Reading the interface between a minibinder and a UPF0235 protein

The starting design is a helical minibinder of 85 residues that sits against the strands and neighbouring loops of the UPF0235 protein GOHSU_12_00540, from Actinomycetes. All structures and binding effects described here are computed, not measured.

Target sequence: MAAAPQQIAVTVKPNSKKGPLVQTGPDGALTVYVREPATEGKANKAVGVLLAEHFGVPKSAVVLVGGATSRLKRFRIR

Starting binder sequence: PIRELIERLVRAMDRDNQAEIRATAKELYEILSGPDGGRLFREMYAIFSELSGGLFTPYQLYLLIFGDEVPDDQPPEAYRRLMAQ

In silico complex, binder last:
Amino acid sequence: MAAAPQQIAVTVKPNSKKGPLVQTGPDGALTVYVREPATEGKANKAVGVLLAEHFGVPKSAVVLVGGATSRLKRFRIR
Amino acid sequence: PIRELIERLVRAMDRDNQAEIRATAKELYEILSGPDGGRLFREMYAIFSELSGGLFTPYQLYLLIFGDEVPDDQPPEAYRRLMAQ
Repeated sequence: MAAAPQQIAVTVKPNSKKGPLVQTGPDGALTVYVREPATEGKANKAVGVLLAEHFGVPKSAVVLVGGATSRLKRFRIR
Repeated sequence: PIRELIERLVRAMDRDNQAEIRATAKELYEILSGPDGGRLFREMYAIFSELSGGLFTPYQLYLLIFGDEVPDDQPPEAYRRLMAQ
């Protein structure tokens, strides 16, 4: 019964044929692959959807709070 | 001046300044490409974690510094080698 974390940092790979995918790597770090491009916030929206699915929370519970134009993005969850 | 570079990196991340993030990451990469890279990376991460409130893992810092310089098919192995130094 692990709860979703309050805040999480993830590495984002936009424009990726691997997507949609959430991959766990070393140290438990998450890398999120999305097919959407980085432009106009499309990748950020797609990442938020995937994180909501990954943690089992509503899409509205996942909010980008930093790194809008960075590969390393921070999200608040609830 | 590892601390100064990490301070610059964290400020650039807080401001979402991609050009400054990349420039600072390149300077850090150059330091880590010299001798004693593993010990220096652990020092970099200790400072980075302190300044960023412990939000990031060591691997996430590694990818920020090395991501463009390391082939996708090898990042975990290269990371393990660095950390073992």

The binder's Leu55 and Phe56, in a loop, lie on the target's strands around Ala9 and Arg74. In its fourth helix, Tyr59 rests on the target's Pro26 and Ala29, Gln60 hydrogen bonds to the backbone of Ala9, and Leu63 touches Thr11. The binder's Asp68 and Asp72 form salt bridges with the target's Arg71 and Lys13 respectively, while its Asp16 hydrogen bonds to the target loop at Ala68 and Thr69.

Each variant changes the binder and is compared with the baseline, the best design up to that point.

Q: What is your best estimate of whether F56M strengthens, weakens or preserves binding?

A: Weakens, by this estimate. The binder's Phe56 lies against the target's Ala9, Leu72 and Arg74, and the flexible methionine keeps Ala9 and Leu72 but leaves Arg74. Contacts also rearrange elsewhere: the binder's Asp16 trades its hydrogen bonds to the backbone of the target's Ala68 and Thr69 for one to Gly67. That disturbance may matter more than the local loss.

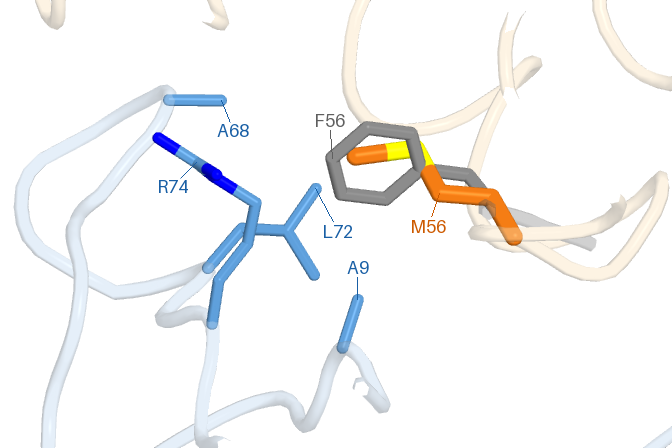
F56M beside the target's Ala9, Ala68, Leu72 and Arg74, with the old side chain gray, the new one orange and target residues blue. These views use one predicted model apiece and draw its polar contacts as dashes; the text counts only contacts that most of the models share.

Q: Is the variant with G67E and P75Q an upgrade or a downgrade for binding?

A: A predicted upgrade, and it becomes the baseline. The binder's Gly67, in the fourth helix, hardly reaches the target, whereas glutamate forms salt bridges with the target's Lys13 and Arg71. Position 75, in the fifth helix, makes no lasting contact before or after. Charge pairing is a plausible reason, though neither change is tested alone.

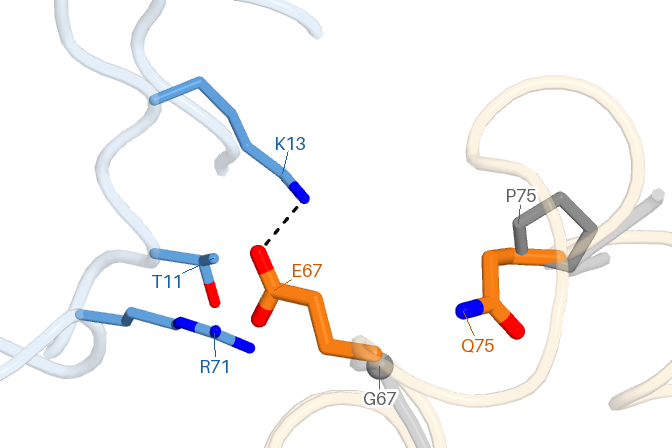
G67E and P75Q, with the target's Thr11, Lys13 and Arg71.

Q: Good or bad for binding: F56I?

A: Neither, in the prediction, so Phe56 stays. Isoleucine in this loop keeps only the contact with the target's Leu72. Since it gives up Arg74 at no clear cost, losing that contact is unlikely by itself to explain the methionine result.

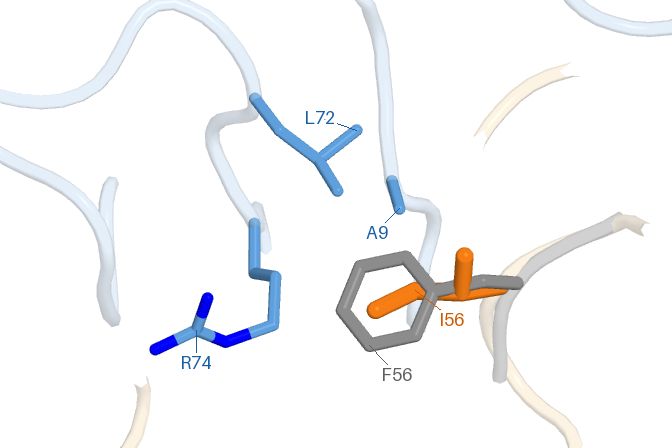
F56I, with the target's Ala9, Leu72 and Arg74.

Q: Would you estimate that Y59V strengthens, weakens or preserves binding?

A: Weakens it greatly, by this estimate. The binder's Tyr59 spreads across the target's Pro26, Asp27 and Ala29, and its backbone hydrogen bonds to Asp27. The short valine only rests against Asp27. The binder's Pro58, Leu63 and Tyr79 also lose contacts, suggesting that the large ring helps seat this whole region.

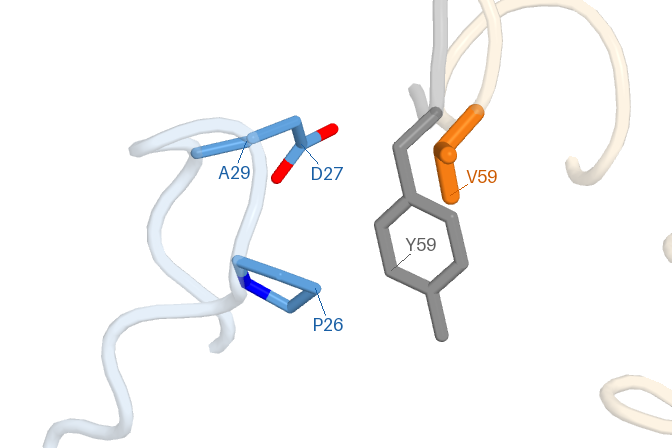
Y59V, with the target's Pro26, Asp27 and Ala29.

Q: For binding, is the F56H variant an upgrade or a downgrade?

A: Neither; a sideways move in the prediction, and it is not kept. The smaller, more polar ring still meets the target's Ala9 and Leu72, though not Arg74. This site apparently tolerates some polarity.

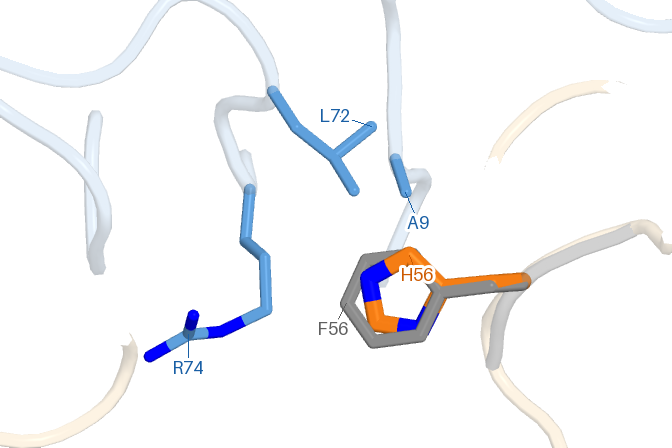
F56H, with the target's Ala9, Leu72 and Arg74.

Q: Good or bad for binding: Q18Y?

A: Predicted to be neither, so the baseline stands. The binder's Gln18, in the second helix, only grazes the target loop from Thr69 to Arg71. Tyrosine settles against Thr69, but packing on this small polar residue seems to add little.

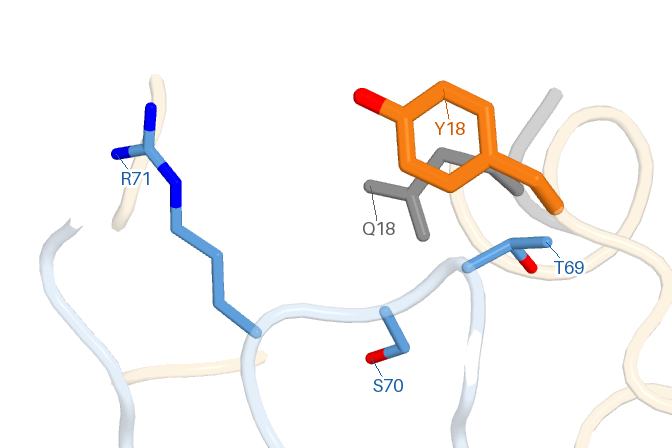
Q18Y, with the target's Thr69, Ser70 and Arg71.

Q: By your best estimate, does R80A strengthen, weaken or preserve binding?

A: Preserves it, by this estimate, and the change is not carried forward. The binder's Arg80, in the fifth helix, just brushes the target's Pro26, and alanine makes no stable contact. There was probably little to lose.

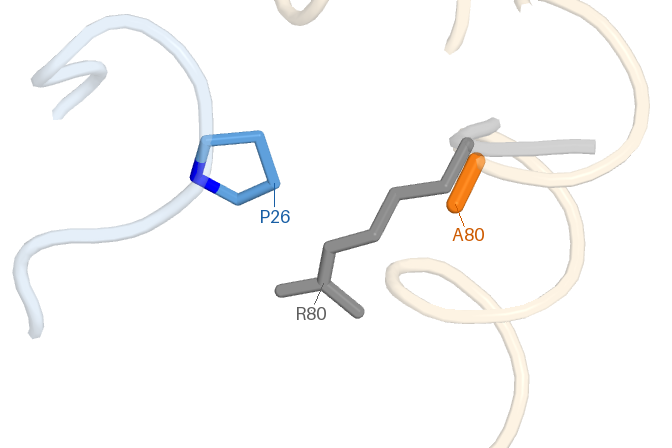
R80A, with the target's Pro26.

Q: Is the F56Y variant an upgrade or a downgrade?

A: Neither; binding is modelled as about the same, and Phe56 remains. Tyrosine covers the target's Ala9, Leu72 and Arg74 as phenylalanine does, and its hydroxyl adds no hydrogen bond to the target.

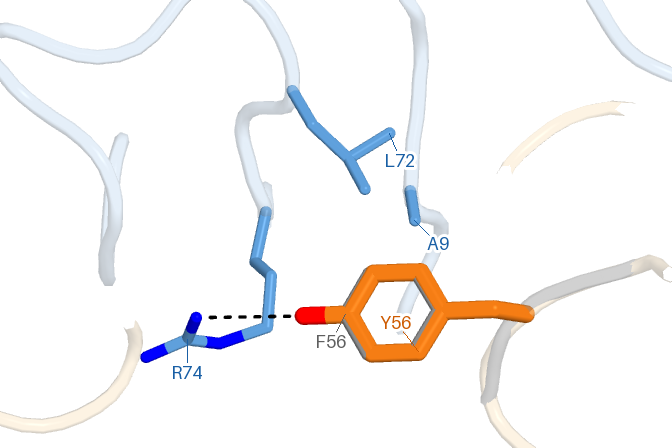
F56Y, with the target's Ala9, Leu72 and Arg74.

Q: Good or bad for binding: Y62F?

A: Good, as predicted, and this variant becomes the baseline. Position 62, in the binder's fourth helix, has no lasting target contact with either ring, so direct contacts do not explain the gain. Elsewhere, the binder's Asp72 now rests on the target's Tyr33, and its Gln75 hydrogen bonds to the target's Lys13. Removing the hydroxyl may let the fifth helix settle differently.

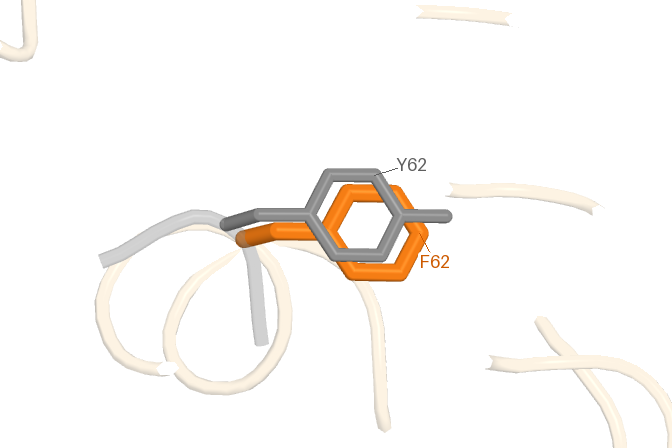
Y62F, with no target residue close enough to be drawn.

Q: What is your estimate for P58H with P76S: stronger, weaker or preserved binding?

A: Weaker, by this estimate. The binder's Pro58, in the fourth helix, sits against the target's Asp27, and its Pro76, in the fifth, against Pro26. Both replacements keep only a glancing touch. Lost packing or lost proline rigidity could be responsible, and the two changes cannot be separated.

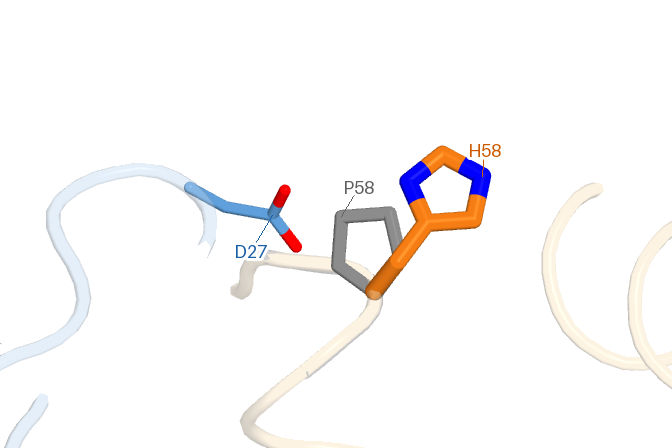
P58H, with the target's Asp27.

Q: Is the variant with Q60F and D72Q an upgrade or a downgrade?

A: A large predicted downgrade. Phenylalanine at 60 cannot make glutamine's hydrogen bond to the backbone of the target's Ala9, and it leaves Ala29 for Arg74. In the baseline, the binder's Asp72 forms salt bridges with the target's Lys13 and Lys18 and hydrogen bonds to Tyr33; neutral glutamine holds only Lys13. The binder also shifts on the target. Either loss of polar pairing could contribute.

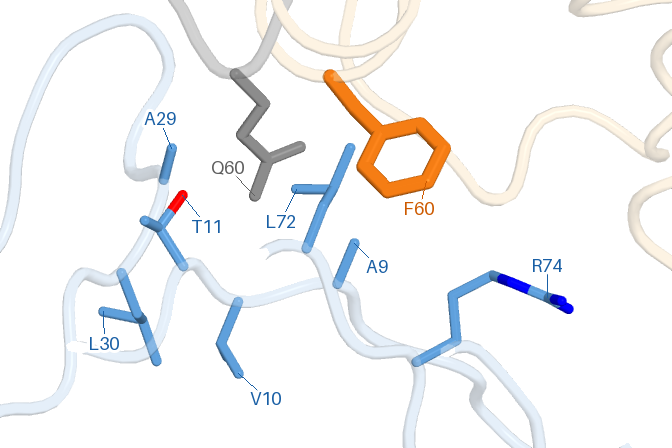
Q60F, with target residues including Ala9, Ala29, Leu72 and Arg74.

Q: Good or bad for binding: Y59E with L63F?

A: Very bad, in the prediction. Glutamate at 59 loses all the tyrosine's steady contacts and brings negative charge near the target's Asp27. Phenylalanine at 63 keeps the target's Thr11 and adds Arg71, while the binder's Asp72 swaps its lysine partners for Arg71. Given Y59V, the missing ring is the likelier cause, though L63F may contribute.

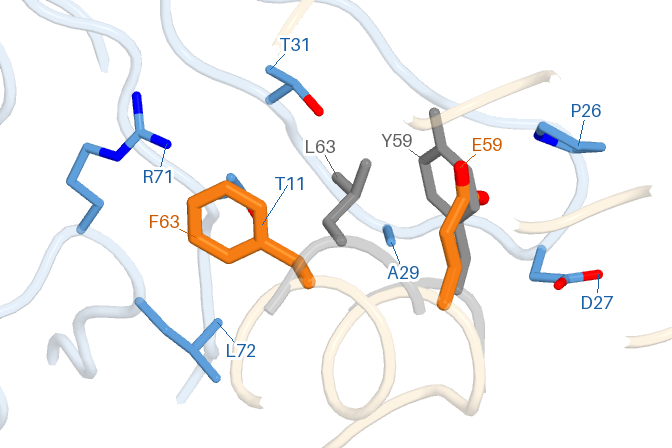
Y59E and L63F, with target residues including Thr11, Pro26, Asp27, Ala29 and Arg71.

Q: Would you expect Y59L with L63V to strengthen, weaken or preserve binding?

A: Weaken it greatly, by this estimate. Leucine at 59 meets only the target's Asp27, and the shorter valine at 63 falls away from Thr11. The binder's Asp72 also loses its bonds to the target's Lys18 and Tyr33. A greasy side chain seems no substitute for the broad ring at 59, although this variant does not isolate that change.

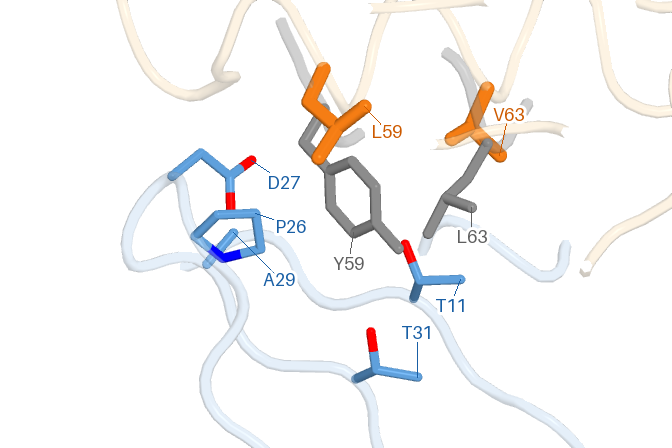
Y59L and L63V, with target residues including Thr11, Pro26, Asp27 and Ala29.

Q: For binding, is L63V with D72N an upgrade or a downgrade?

A: A predicted downgrade. Valine at 63 only skims the target's Thr11 and Lys13. Asparagine at 72 has aspartate's size without its charge: it hydrogen bonds to the target's Lys13 but gives up the salt bridges and Tyr33. Both changes may share the cost.

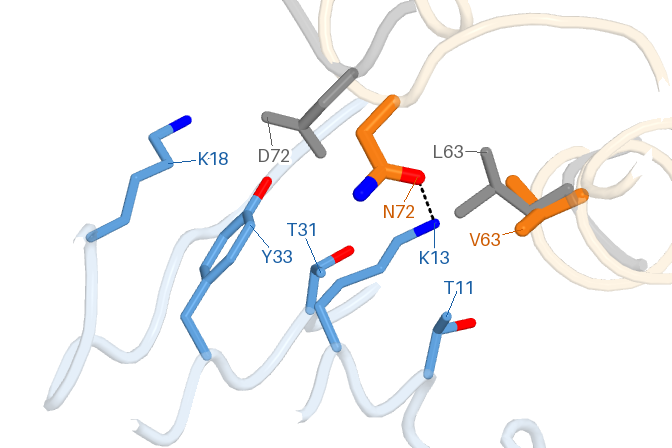
D72N and L63V, with target residues including Thr11, Lys13, Lys18 and Tyr33.

Q: Good or bad for binding: P58S with E67V?

A: Neither, as modelled, so the baseline stands. Serine at 58 loosens the contact with the target's Asp27. Valine at 67 still rests on the target's Arg71 but forms no salt bridge. Unless the changes offset each other, neither Pro58 nor the charge at 67 is essential, which cautions against crediting the earlier gain to salt bridges alone.

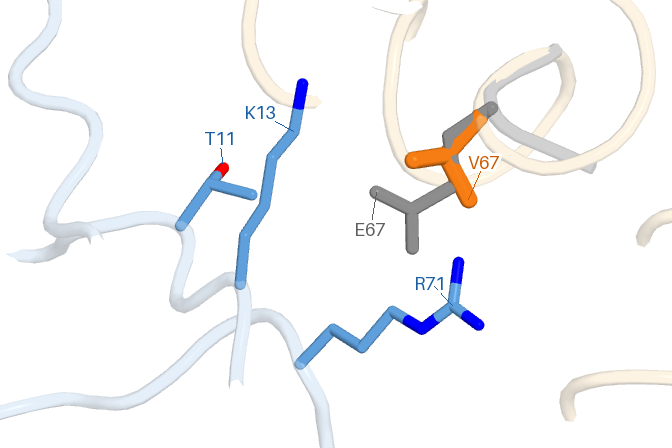
E67V, with the target's Thr11, Lys13 and Arg71.

Q: What is your best estimate of whether Q18E with R22L strengthens, weakens or preserves binding?

A: Strengthens, by this estimate, giving a new baseline. Both positions lie in the binder's second helix. Glutamate at 18 grazes the target's Thr69 and Ser70 as glutamine did, and leucine at 22 just reaches Arg71, where arginine had no steady contact. The binder's Glu67 also comes to rest on the target's Lys13. These light contacts explain little, but both changes make the binder more negative, which may suit this positively charged surface.

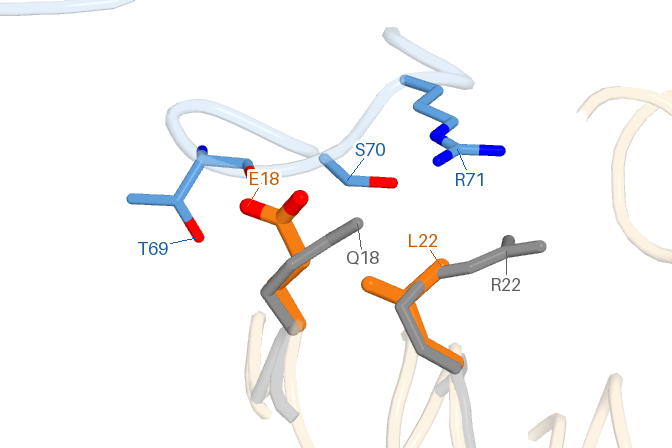
Q18E and R22L, with the target's Thr69, Ser70 and Arg71.

Q: Is the D72E variant an upgrade or a downgrade for binding?

A: A downgrade in the prediction, so Asp72 stays. The longer glutamate keeps the target's Lys18 and Tyr33 but loses the salt bridge to Lys13, which pairs with the binder's Glu67 instead. With the charge unchanged, side-chain reach appears to matter here.

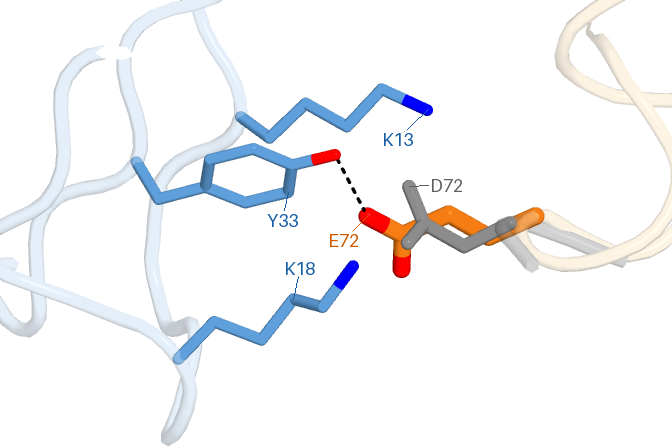
D72E, with the target's Lys13, Lys18 and Tyr33.

The best design overall carries G67E, P75Q, Y62F, Q18E and R22L. It is predicted to bind far better than the starting design, and its interface is modelled with confidence.

Final binder sequence: PIRELIERLVRAMDRDNEAEILATAKELYEILSGPDGGRLFREMYAIFSELSGGLFTPYQLFLLIFEDEVPDDQQPEAYRRLMAQ

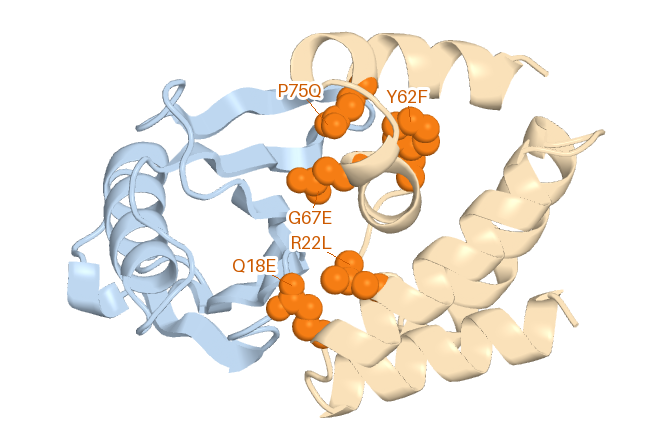
The final complex, with the target pale blue, the binder pale orange and side chains that differ from the start as orange spheres.

The predictions favor a binder that keeps tyrosine at 59, over the target's Pro26 and Ala29, and a short acidic aspartate at 72, among the target's Lys13, Lys18 and Tyr33. Every variant that replaces either one fares worse. They also favor keeping the binder's Gln60 for its bond to the target's Ala9 backbone, Leu63 for its reach to Thr11, and Pro76 against Pro26, though these are only changed in combination. The binder's Asp16 and Asp68 hold the target's Thr69 loop and Arg71 in both the starting and final designs, but are never tested.

Position 56, over the target's Leu72, accepts phenylalanine, tyrosine, histidine or isoleucine. Around the edges, the predictions favor phenylalanine at 62, Glu67 together with Gln75, and Glu18 together with Leu22, consistent with a preference for a more negative binder facing the target's basic residues. What they disfavor is methionine at 56, a smaller aliphatic or acidic residue at 59, and a longer or neutral side chain at 72.